Interviewer: The target is a bacterial OsmC family protein: MHQIVVKYEGDLRTRARHLQSGNEIVTDAPIDNHGKGEAFSPTDLASAALASCILTIMGIVGERGGMELKGTRAEVTKDMSPNPRRISSIHVKIYFKIKSR

The starting nanobody, numbered sequentially like the target, is: QVQLVESGGGLVQAGGSLRLSCAASGRTSNVLPTGWFRQAPGKEREFVAAIVLSNDDTYYADSVKGRFTISRDNAKNTVYLQMNSLKPEDTAVYYCAALDLRVSAAGNVRASMYWGQGTQVTVSS

Modelled complex:
């Protein structure tokens, strides 16, 4: 059973728990949206999740084909639009590392 | 879809050279690393070399470092493998492979590994 519980803890912060593993993620609103910028903002987390999905799926497909991608990293930048405040685009720049097994 | 066509294989004596070509066609705009694998009879397919098309970073298996050079021609959508100082153990079918990444507007992520049909390289002693 894979379930996630997200609680609003006040002060524009949330805590998400992945119930099966017990792992948690904390969010904090960004400084430019009344937060303190002390953790991922919700939109930073969404942007990072896309990059993580890309790397994971590339890892699955690449390793099935014999291309070892351990050490590959991504730099992620989001663009925000107003009215309403939203992510307009997510830029993912991938820095490959490729090794044979 | 991406289509890959290898060429340049053949029979060569040990110590000789060959250059393999991999021509890519179709929807190639999202192809990131492109490279070469080889498979000798009775063995698993193994990585040989790769080039990252966005910045020309290159990677090599330890068994070919210093002897093989991967490169590309931007204008022709073609990747090359220059094979020097060939050894009998380099005998194999050489496959071009490309990793293609698609991200939809809905946020769905798909990756595909495309393969050519292979070109035979035979190195005689």

Designer: All structures and binding effects here are computed, not measured.

Interviewer: The first step is P33V, R102T and V109I. The binder's Pro33 touches target Met67, Phe96 and Ile98, its Val109 touches target Cys53, Ile54 and Ile57, and its Arg102 has no steady partner. Would these swaps hurt binding?

Designer: No, they should help, and this becomes the working design. Ile109 adds target Leu50, plausibly because its extra carbon reaches further along the helix. Val33 gives up target Met67, which binder Phe47 and Leu99 pick up, though Leu99 loses target Met58. Thr102 makes no lasting contact. No single swap can be credited.

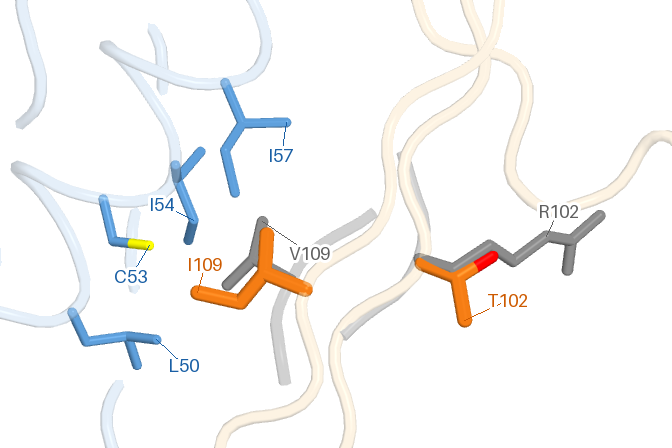
V109I and R102T near target Leu50, Cys53, Ile54 and Ile57, with old side chains gray, new ones orange and target residues blue. Only one of the repeated predictions is pictured each time, with dashes for its possible hydrogen bonds; the discussion ignores those that don't recur across predictions.

Interviewer: Rate L32Y, V33Y, V103L and I109F for affinity. Binder positions 32 and 33 meet target Phe96, while 103 and 109 meet target Ile54.

Designer: Strongly negative, most likely. No reliable pose emerges. Every swap adds bulk, which may overcrowd both hydrophobic patches.

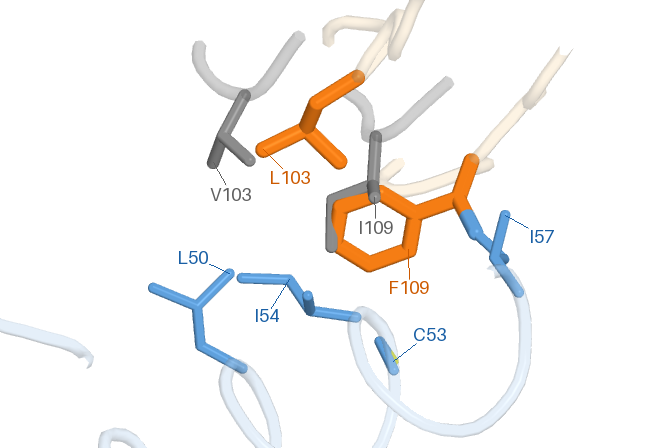
I109F and V103L beside target Leu50, Cys53, Ile54 and Ile57.

Interviewer: Next come A50L, Y59I and V103M. The binder's Ala50 touches target Ile98 and its Val103 target Ile54. Its Tyr59 hydrogen-bonds to the target's Phe96 backbone and lies against Lys97 and Ile98. Is this variant worse than the working design?

Designer: Yes, it's predicted to be far worse, with no dependable placement. Isoleucine cannot supply that hydrogen bond, and leucine may not fit alanine's space.

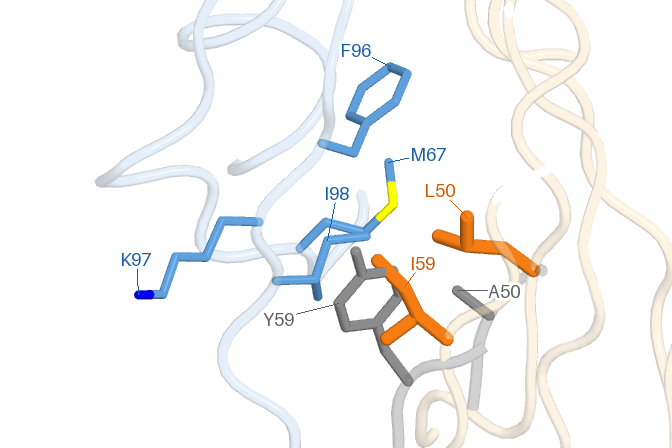
Y59I and A50L with target Met67, Phe96, Lys97 and Ile98.

Interviewer: Will L99P, L101P and S112N let the binder engage more strongly? In CDR3, Leu99 contacts target Met67, Leu101 contacts target Ile54 and Met58, and Ser112 grazes target Val61.

Designer: No, much less strongly in the prediction, and the pose is uncertain. The prolines remove leucine surface and restrict the backbone, which could distort the loop.

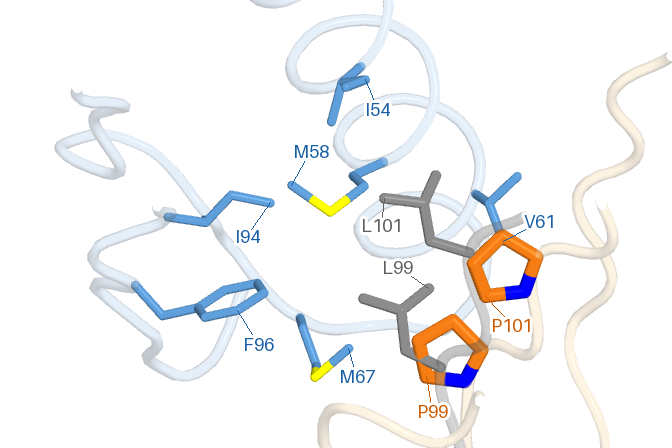
L99P and L101P, overlaid on the earlier pose, near target Ile54, Met58, Val61 and Met67.

Interviewer: Do V33P, V52P and Y59E improve recognition? All three binder positions engage the target's loop at Phe96.

Designer: No, predicted recognition worsens sharply, leaving no trustworthy pose. The starting design accommodates Pro33, so I suspect the others more: Pro52 could bend CDR2, and Glu59 replaces a packing ring with a charge.

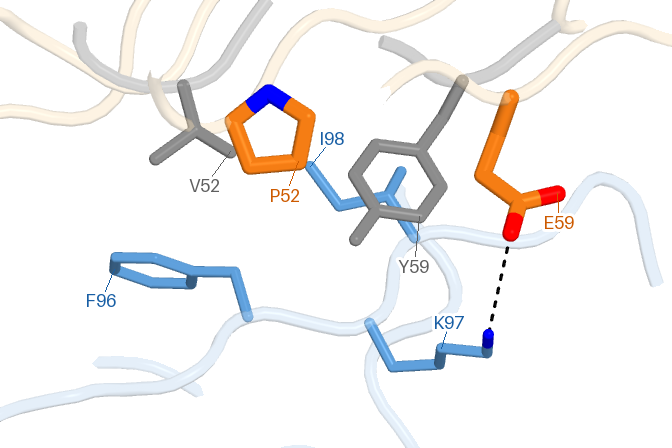
Y59E and V52P beside target Phe96, Lys97 and Ile98.

Interviewer: Suppose I'm considering ordering Y59W, L99D and V103M. The binder's Tyr59 holds the target loop, its Leu99 meets target Met67 and its Val103 target Ile54. Better or worse?

Designer: Worse; expected binding drops steeply, with no settled complex. Aspartate is costly to bury against methionine, and tryptophan cannot put a donor where tyrosine's hydroxyl sits. Either could be responsible.

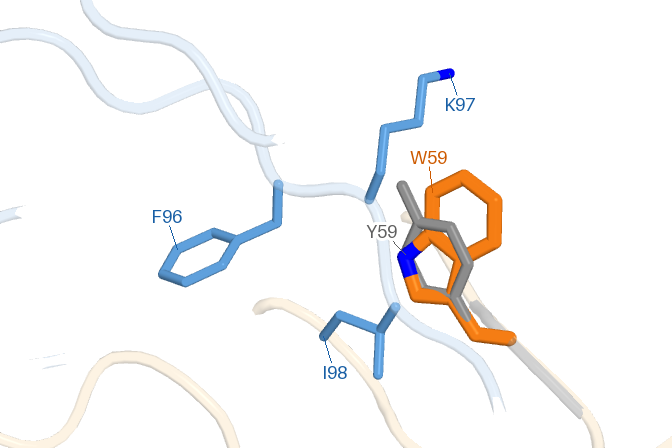
Y59W, overlaid on the earlier pose, with target Phe96, Lys97 and Ile98.

Interviewer: Would Y59F, L99I, L101R and A111L hurt? Besides the binder's Tyr59 and Leu99, this changes its Leu101, against target Ile54 and Met58, and its Ala111, against target Ile57 and Val61.

Designer: Yes, they're predicted to hurt badly, and the binder's placement is unclear. Phe59 lacks the hydroxyl, Arg101 brings charge to a nonpolar helix face, and Leu111 may be too large.

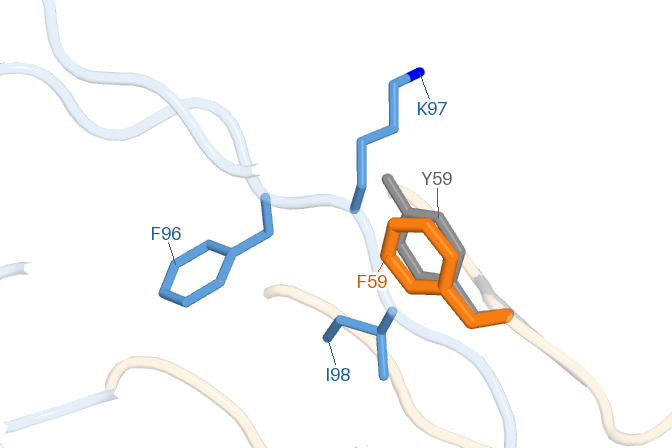
Y59F, overlaid on the earlier pose, beside target Phe96, Lys97 and Ile98.

Interviewer: How would you rate V52W, Y59F, A111V and M113I? The binder's Val52 and Tyr59 contact target Phe96, its Ala111 target Ile57 and Val61, and its Met113 target Val61 and Met67.

Designer: Very negative, most likely, without a convincing pose. The new residues are all hydrophobic, so shape or the missing hydroxyl may be the trouble. Tryptophan is much bulkier than valine, and isoleucine less pliable than methionine.

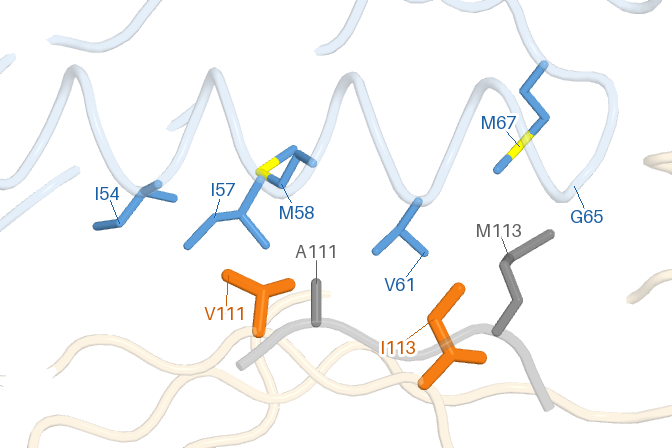
A111V and M113I near target Ile57, Met58, Val61 and Met67.

Interviewer: Is a variant with L32W, Y59K and I109M worse? The binder's Leu32 and Tyr59 meet target Phe96, and its Ile109 sits on the target helix from Leu50 to Ile57.

Designer: Yes, far worse as modelled, with no clear binding arrangement. Lys59 loses the ring and may be repelled by target Lys97, though the other swaps could matter too.

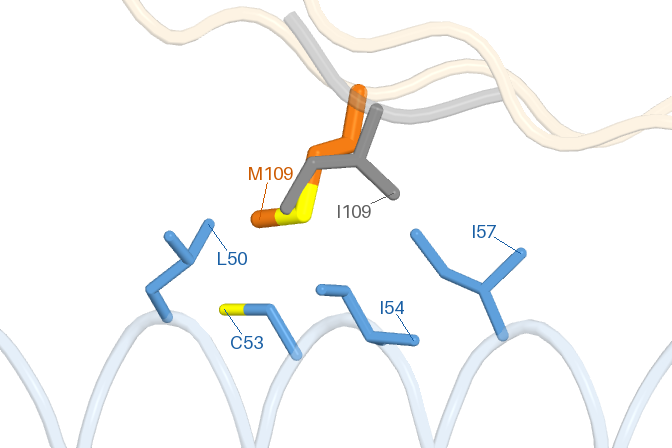
I109M with target Leu50, Cys53, Ile54 and Ile57.

Interviewer: Will D100E, N108R and S112D strengthen engagement? In CDR3, Asp100 and Asn108 have no steady target partner, and Ser112 only brushes target Val61.

Designer: Yes, stronger binding is predicted, and this becomes the working design. Glu100 and Arg108 still lack lasting contacts, and Asp112 still just brushes target Val61, so contacts don't explain the gain.

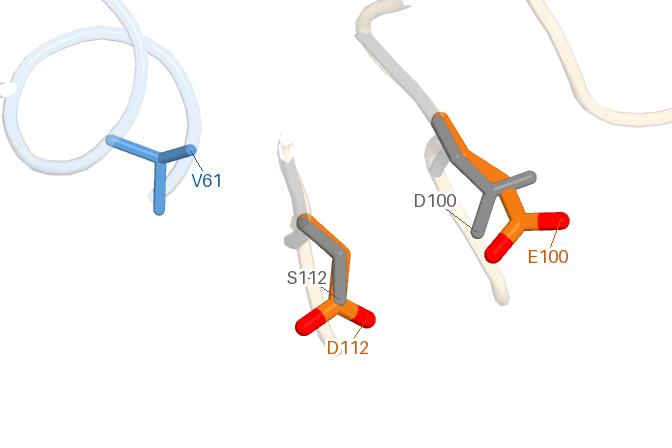
S112D and D100E, shown with target Val61.

Interviewer: Do Y59T, I109L, A111R and D112G improve recognition? The binder's Tyr59 holds the target loop. Along the target helix, binder Ile109 now meets Leu50, Cys53 and Ile54, binder Ala111 meets Ile57, Met58 and Val61, and binder Asp112 skims Val61.

Designer: No, computed recognition falls greatly, and no pose is credible. Threonine is probably too short to replace tyrosine, and arginine seems ill suited to alanine's small, greasy site.

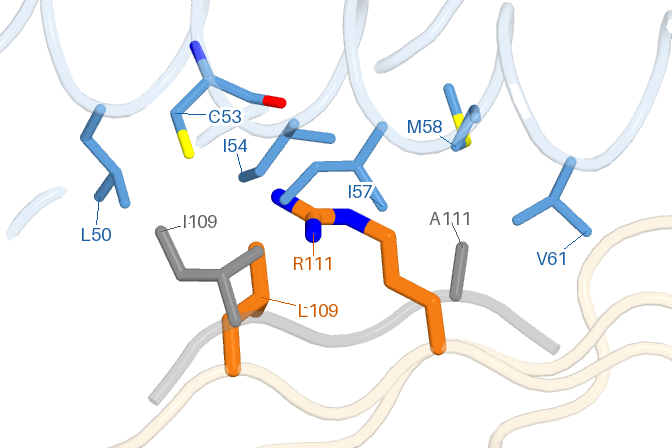
A111R and I109L, overlaid on the earlier pose, along the target helix from Leu50 to Val61.

Interviewer: What if I order V33L, D57N, T102R and I109V? The binder's Val33 touches target Phe96 and Ile98, its Ile109 target Leu50, Cys53 and Ile54, and its Asp57 and Thr102 nothing steadily. Better or worse?

Designer: Neither; predicted binding is about the same, so the working design stays. Leu33 loses target Ile98, and Val109 trades target Leu50 for Ile57, while Asn57 and Arg102 remain unengaged. Elsewhere, binder Phe47 gains a backbone hydrogen bond to target Ser100, binder Tyr59 shifts its packing from target Lys97 to Phe96, and binder Ala50 and Ala111 lose target Ile98 and Met58, respectively. Gains and losses may cancel.

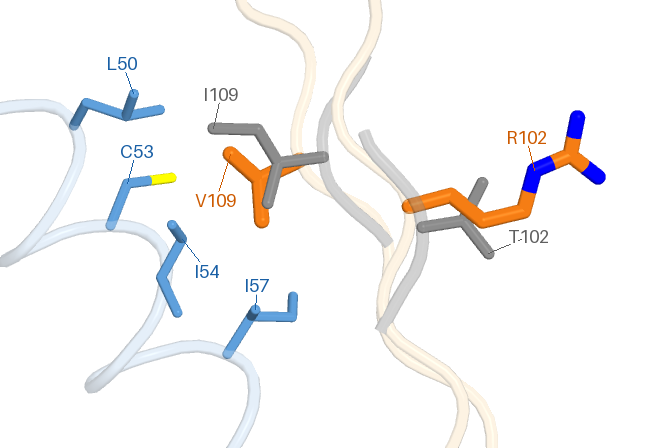
I109V and T102R near target Leu50, Cys53, Ile54 and Ile57.

Interviewer: Would Y59H, L99G, I109V and A111Q hurt? The binder's Tyr59 bonds to the target loop, its Ile109 and Ala111 rest on the helix, and its Leu99 now lightly touches target Met58, Val61, Met67 and Phe96.

Designer: Yes, heavy damage is predicted, with the pose left in doubt. Val109 appears tolerable from the previous step. Likelier causes are histidine's shorter reach, a gap left by glycine, or polar glutamine against the helix.

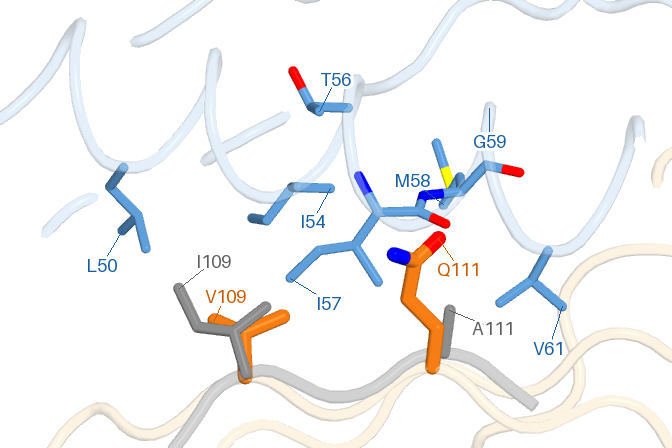
A111Q and I109V, overlaid on the earlier pose, near target Leu50, Ile54, Ile57, Met58 and Val61.

Interviewer: Rate L32V, V33I, L99G and R110T. The binder's Leu32 and Val33 contact target Phe96, its Leu99 sits loosely between helix and loop, and its Arg110 grazes target Ile57.

Designer: Markedly negative, most likely, with no firm placement even though binder Tyr59 is intact. Glycine may loosen CDR3, and the CDR1 swaps may spoil the fit around target Phe96.

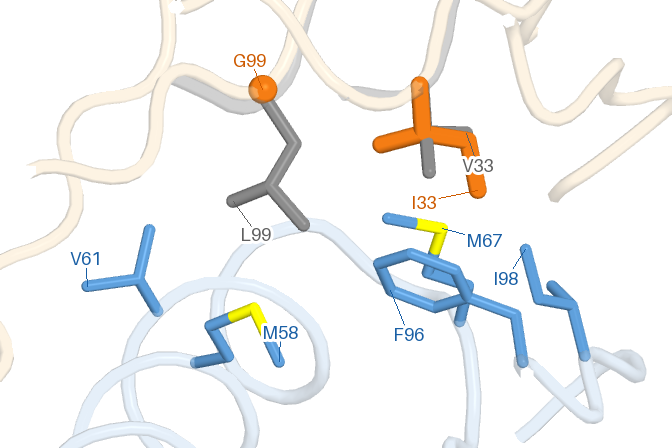
V33I and L99G, overlaid on the earlier pose, with target Met58, Val61, Met67, Phe96 and Ile98.

Interviewer: Is the L32S, I109L and D112Y variant worse? The binder's Leu32 lies on target Phe96, its Ile109 on target Leu50, Cys53 and Ile54, and its Asp112 just reaches target Val61.

Designer: Yes, much worse by prediction, and no reliable complex appears. Serine offers phenylalanine little nonpolar surface, and leucine's different branching may suit the helix poorly.

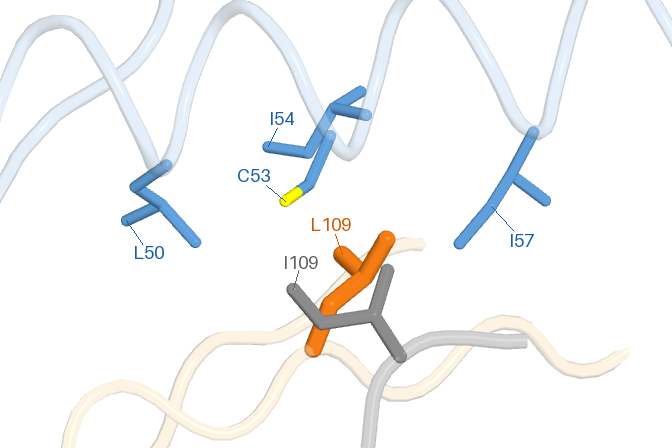
I109L beside target Leu50, Cys53, Ile54 and Ile57.

Interviewer: Will L32Y, A50G, V52L and Y59F give stronger engagement? The binder's Ala50 touches target Ile98, and the other three meet target Phe96.

Designer: No, it's expected to be far weaker, with an unresolved pose. Larger residues may crowd target Phe96, while the methyl against target Ile98 and the tyrosine hydroxyl both disappear.

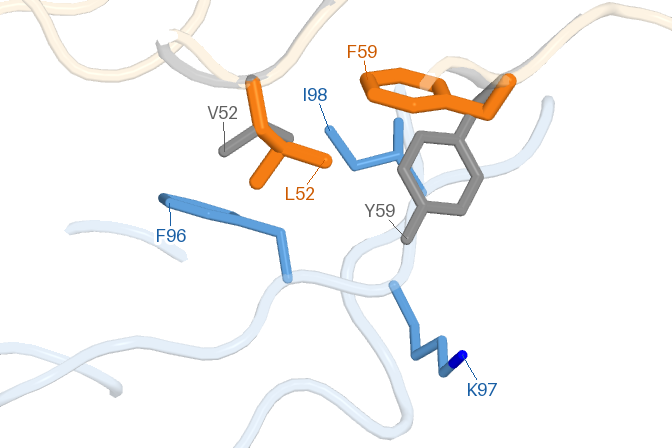
Y59F and V52L, overlaid on the earlier pose, with target Phe96, Lys97 and Ile98.

Interviewer: Do L32M, T34I, L53W and A106G improve recognition? The binder's Leu32 contacts target Phe96, while its Thr34, Leu53 and Ala106 have no steady partners.

Designer: Yes, predicted recognition improves, and these swaps are kept. Met32 stays on target Phe96, the other three make no lasting contact, and binder Leu99 now rests against target Met58. Flexible methionine may fit where rings or shorter side chains might not, but the swaps' effects can't be separated.

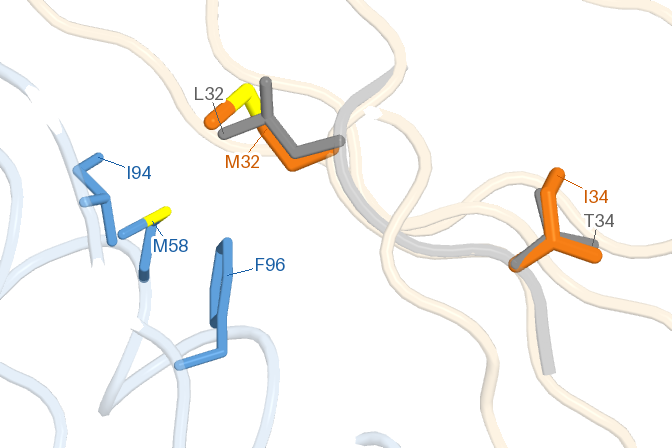
L32M and T34I near target Met58, Ile94 and Phe96.

Interviewer: Which design is best overall?

Designer: That one, combining the first, tenth and seventeenth steps. It is predicted to bind far better than the start, with a confidently modelled interface: QVQLVESGGGLVQAGGSLRLSCAASGRTSNVMVIGWFRQAPGKEREFVAAIVWSNDDTYYADSVKGRFTISRDNAKNTVYLQMNSLKPEDTAVYYCAALELTVSAGGRIRADMYWGQGTQVTVSS

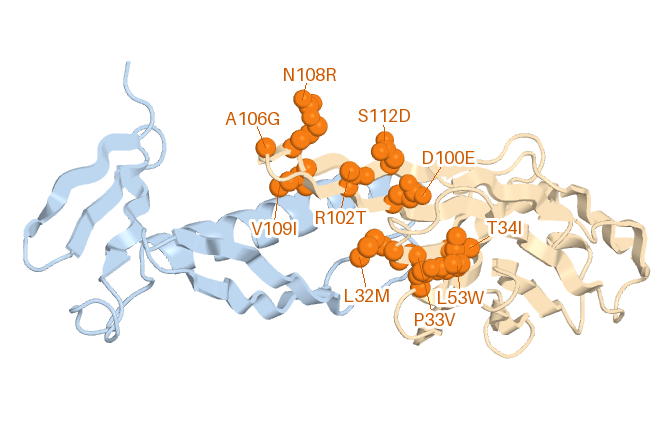
The final complex, with the target pale blue, the binder pale orange and side chains that differ from the start as orange spheres.

Interviewer: So what does this target want from a binder?

Designer: The predictions favor closely fitted hydrophobic side chains on two patches. The target helix from Leu50 to Val61 takes aliphatic CDR3 residues: leucine at 99 and 101, valine at 103, isoleucine or valine at 109, and little alanine at 111. Beyond the helix, binder Met113, Phe37 and Trp115 cover the target's turn from Gly65 to Met67.

The target loop from Phe96 to Ser100 suits binder methionine or leucine at 32, modest residues such as Val33, Ala50 and Val52, and the rings of Phe47 and Tyr59. That tyrosine offers both packing and a hydrogen bond to the target backbone. Every variant replacing it or binder Leu99 fares far worse in the predictions, though always alongside other swaps.

The predictions therefore favor preserving those contacts and avoiding new charges, prolines, glycines or much larger side chains within them. They favor conservative swaps at the interface and freer variation at binder positions with little direct contact.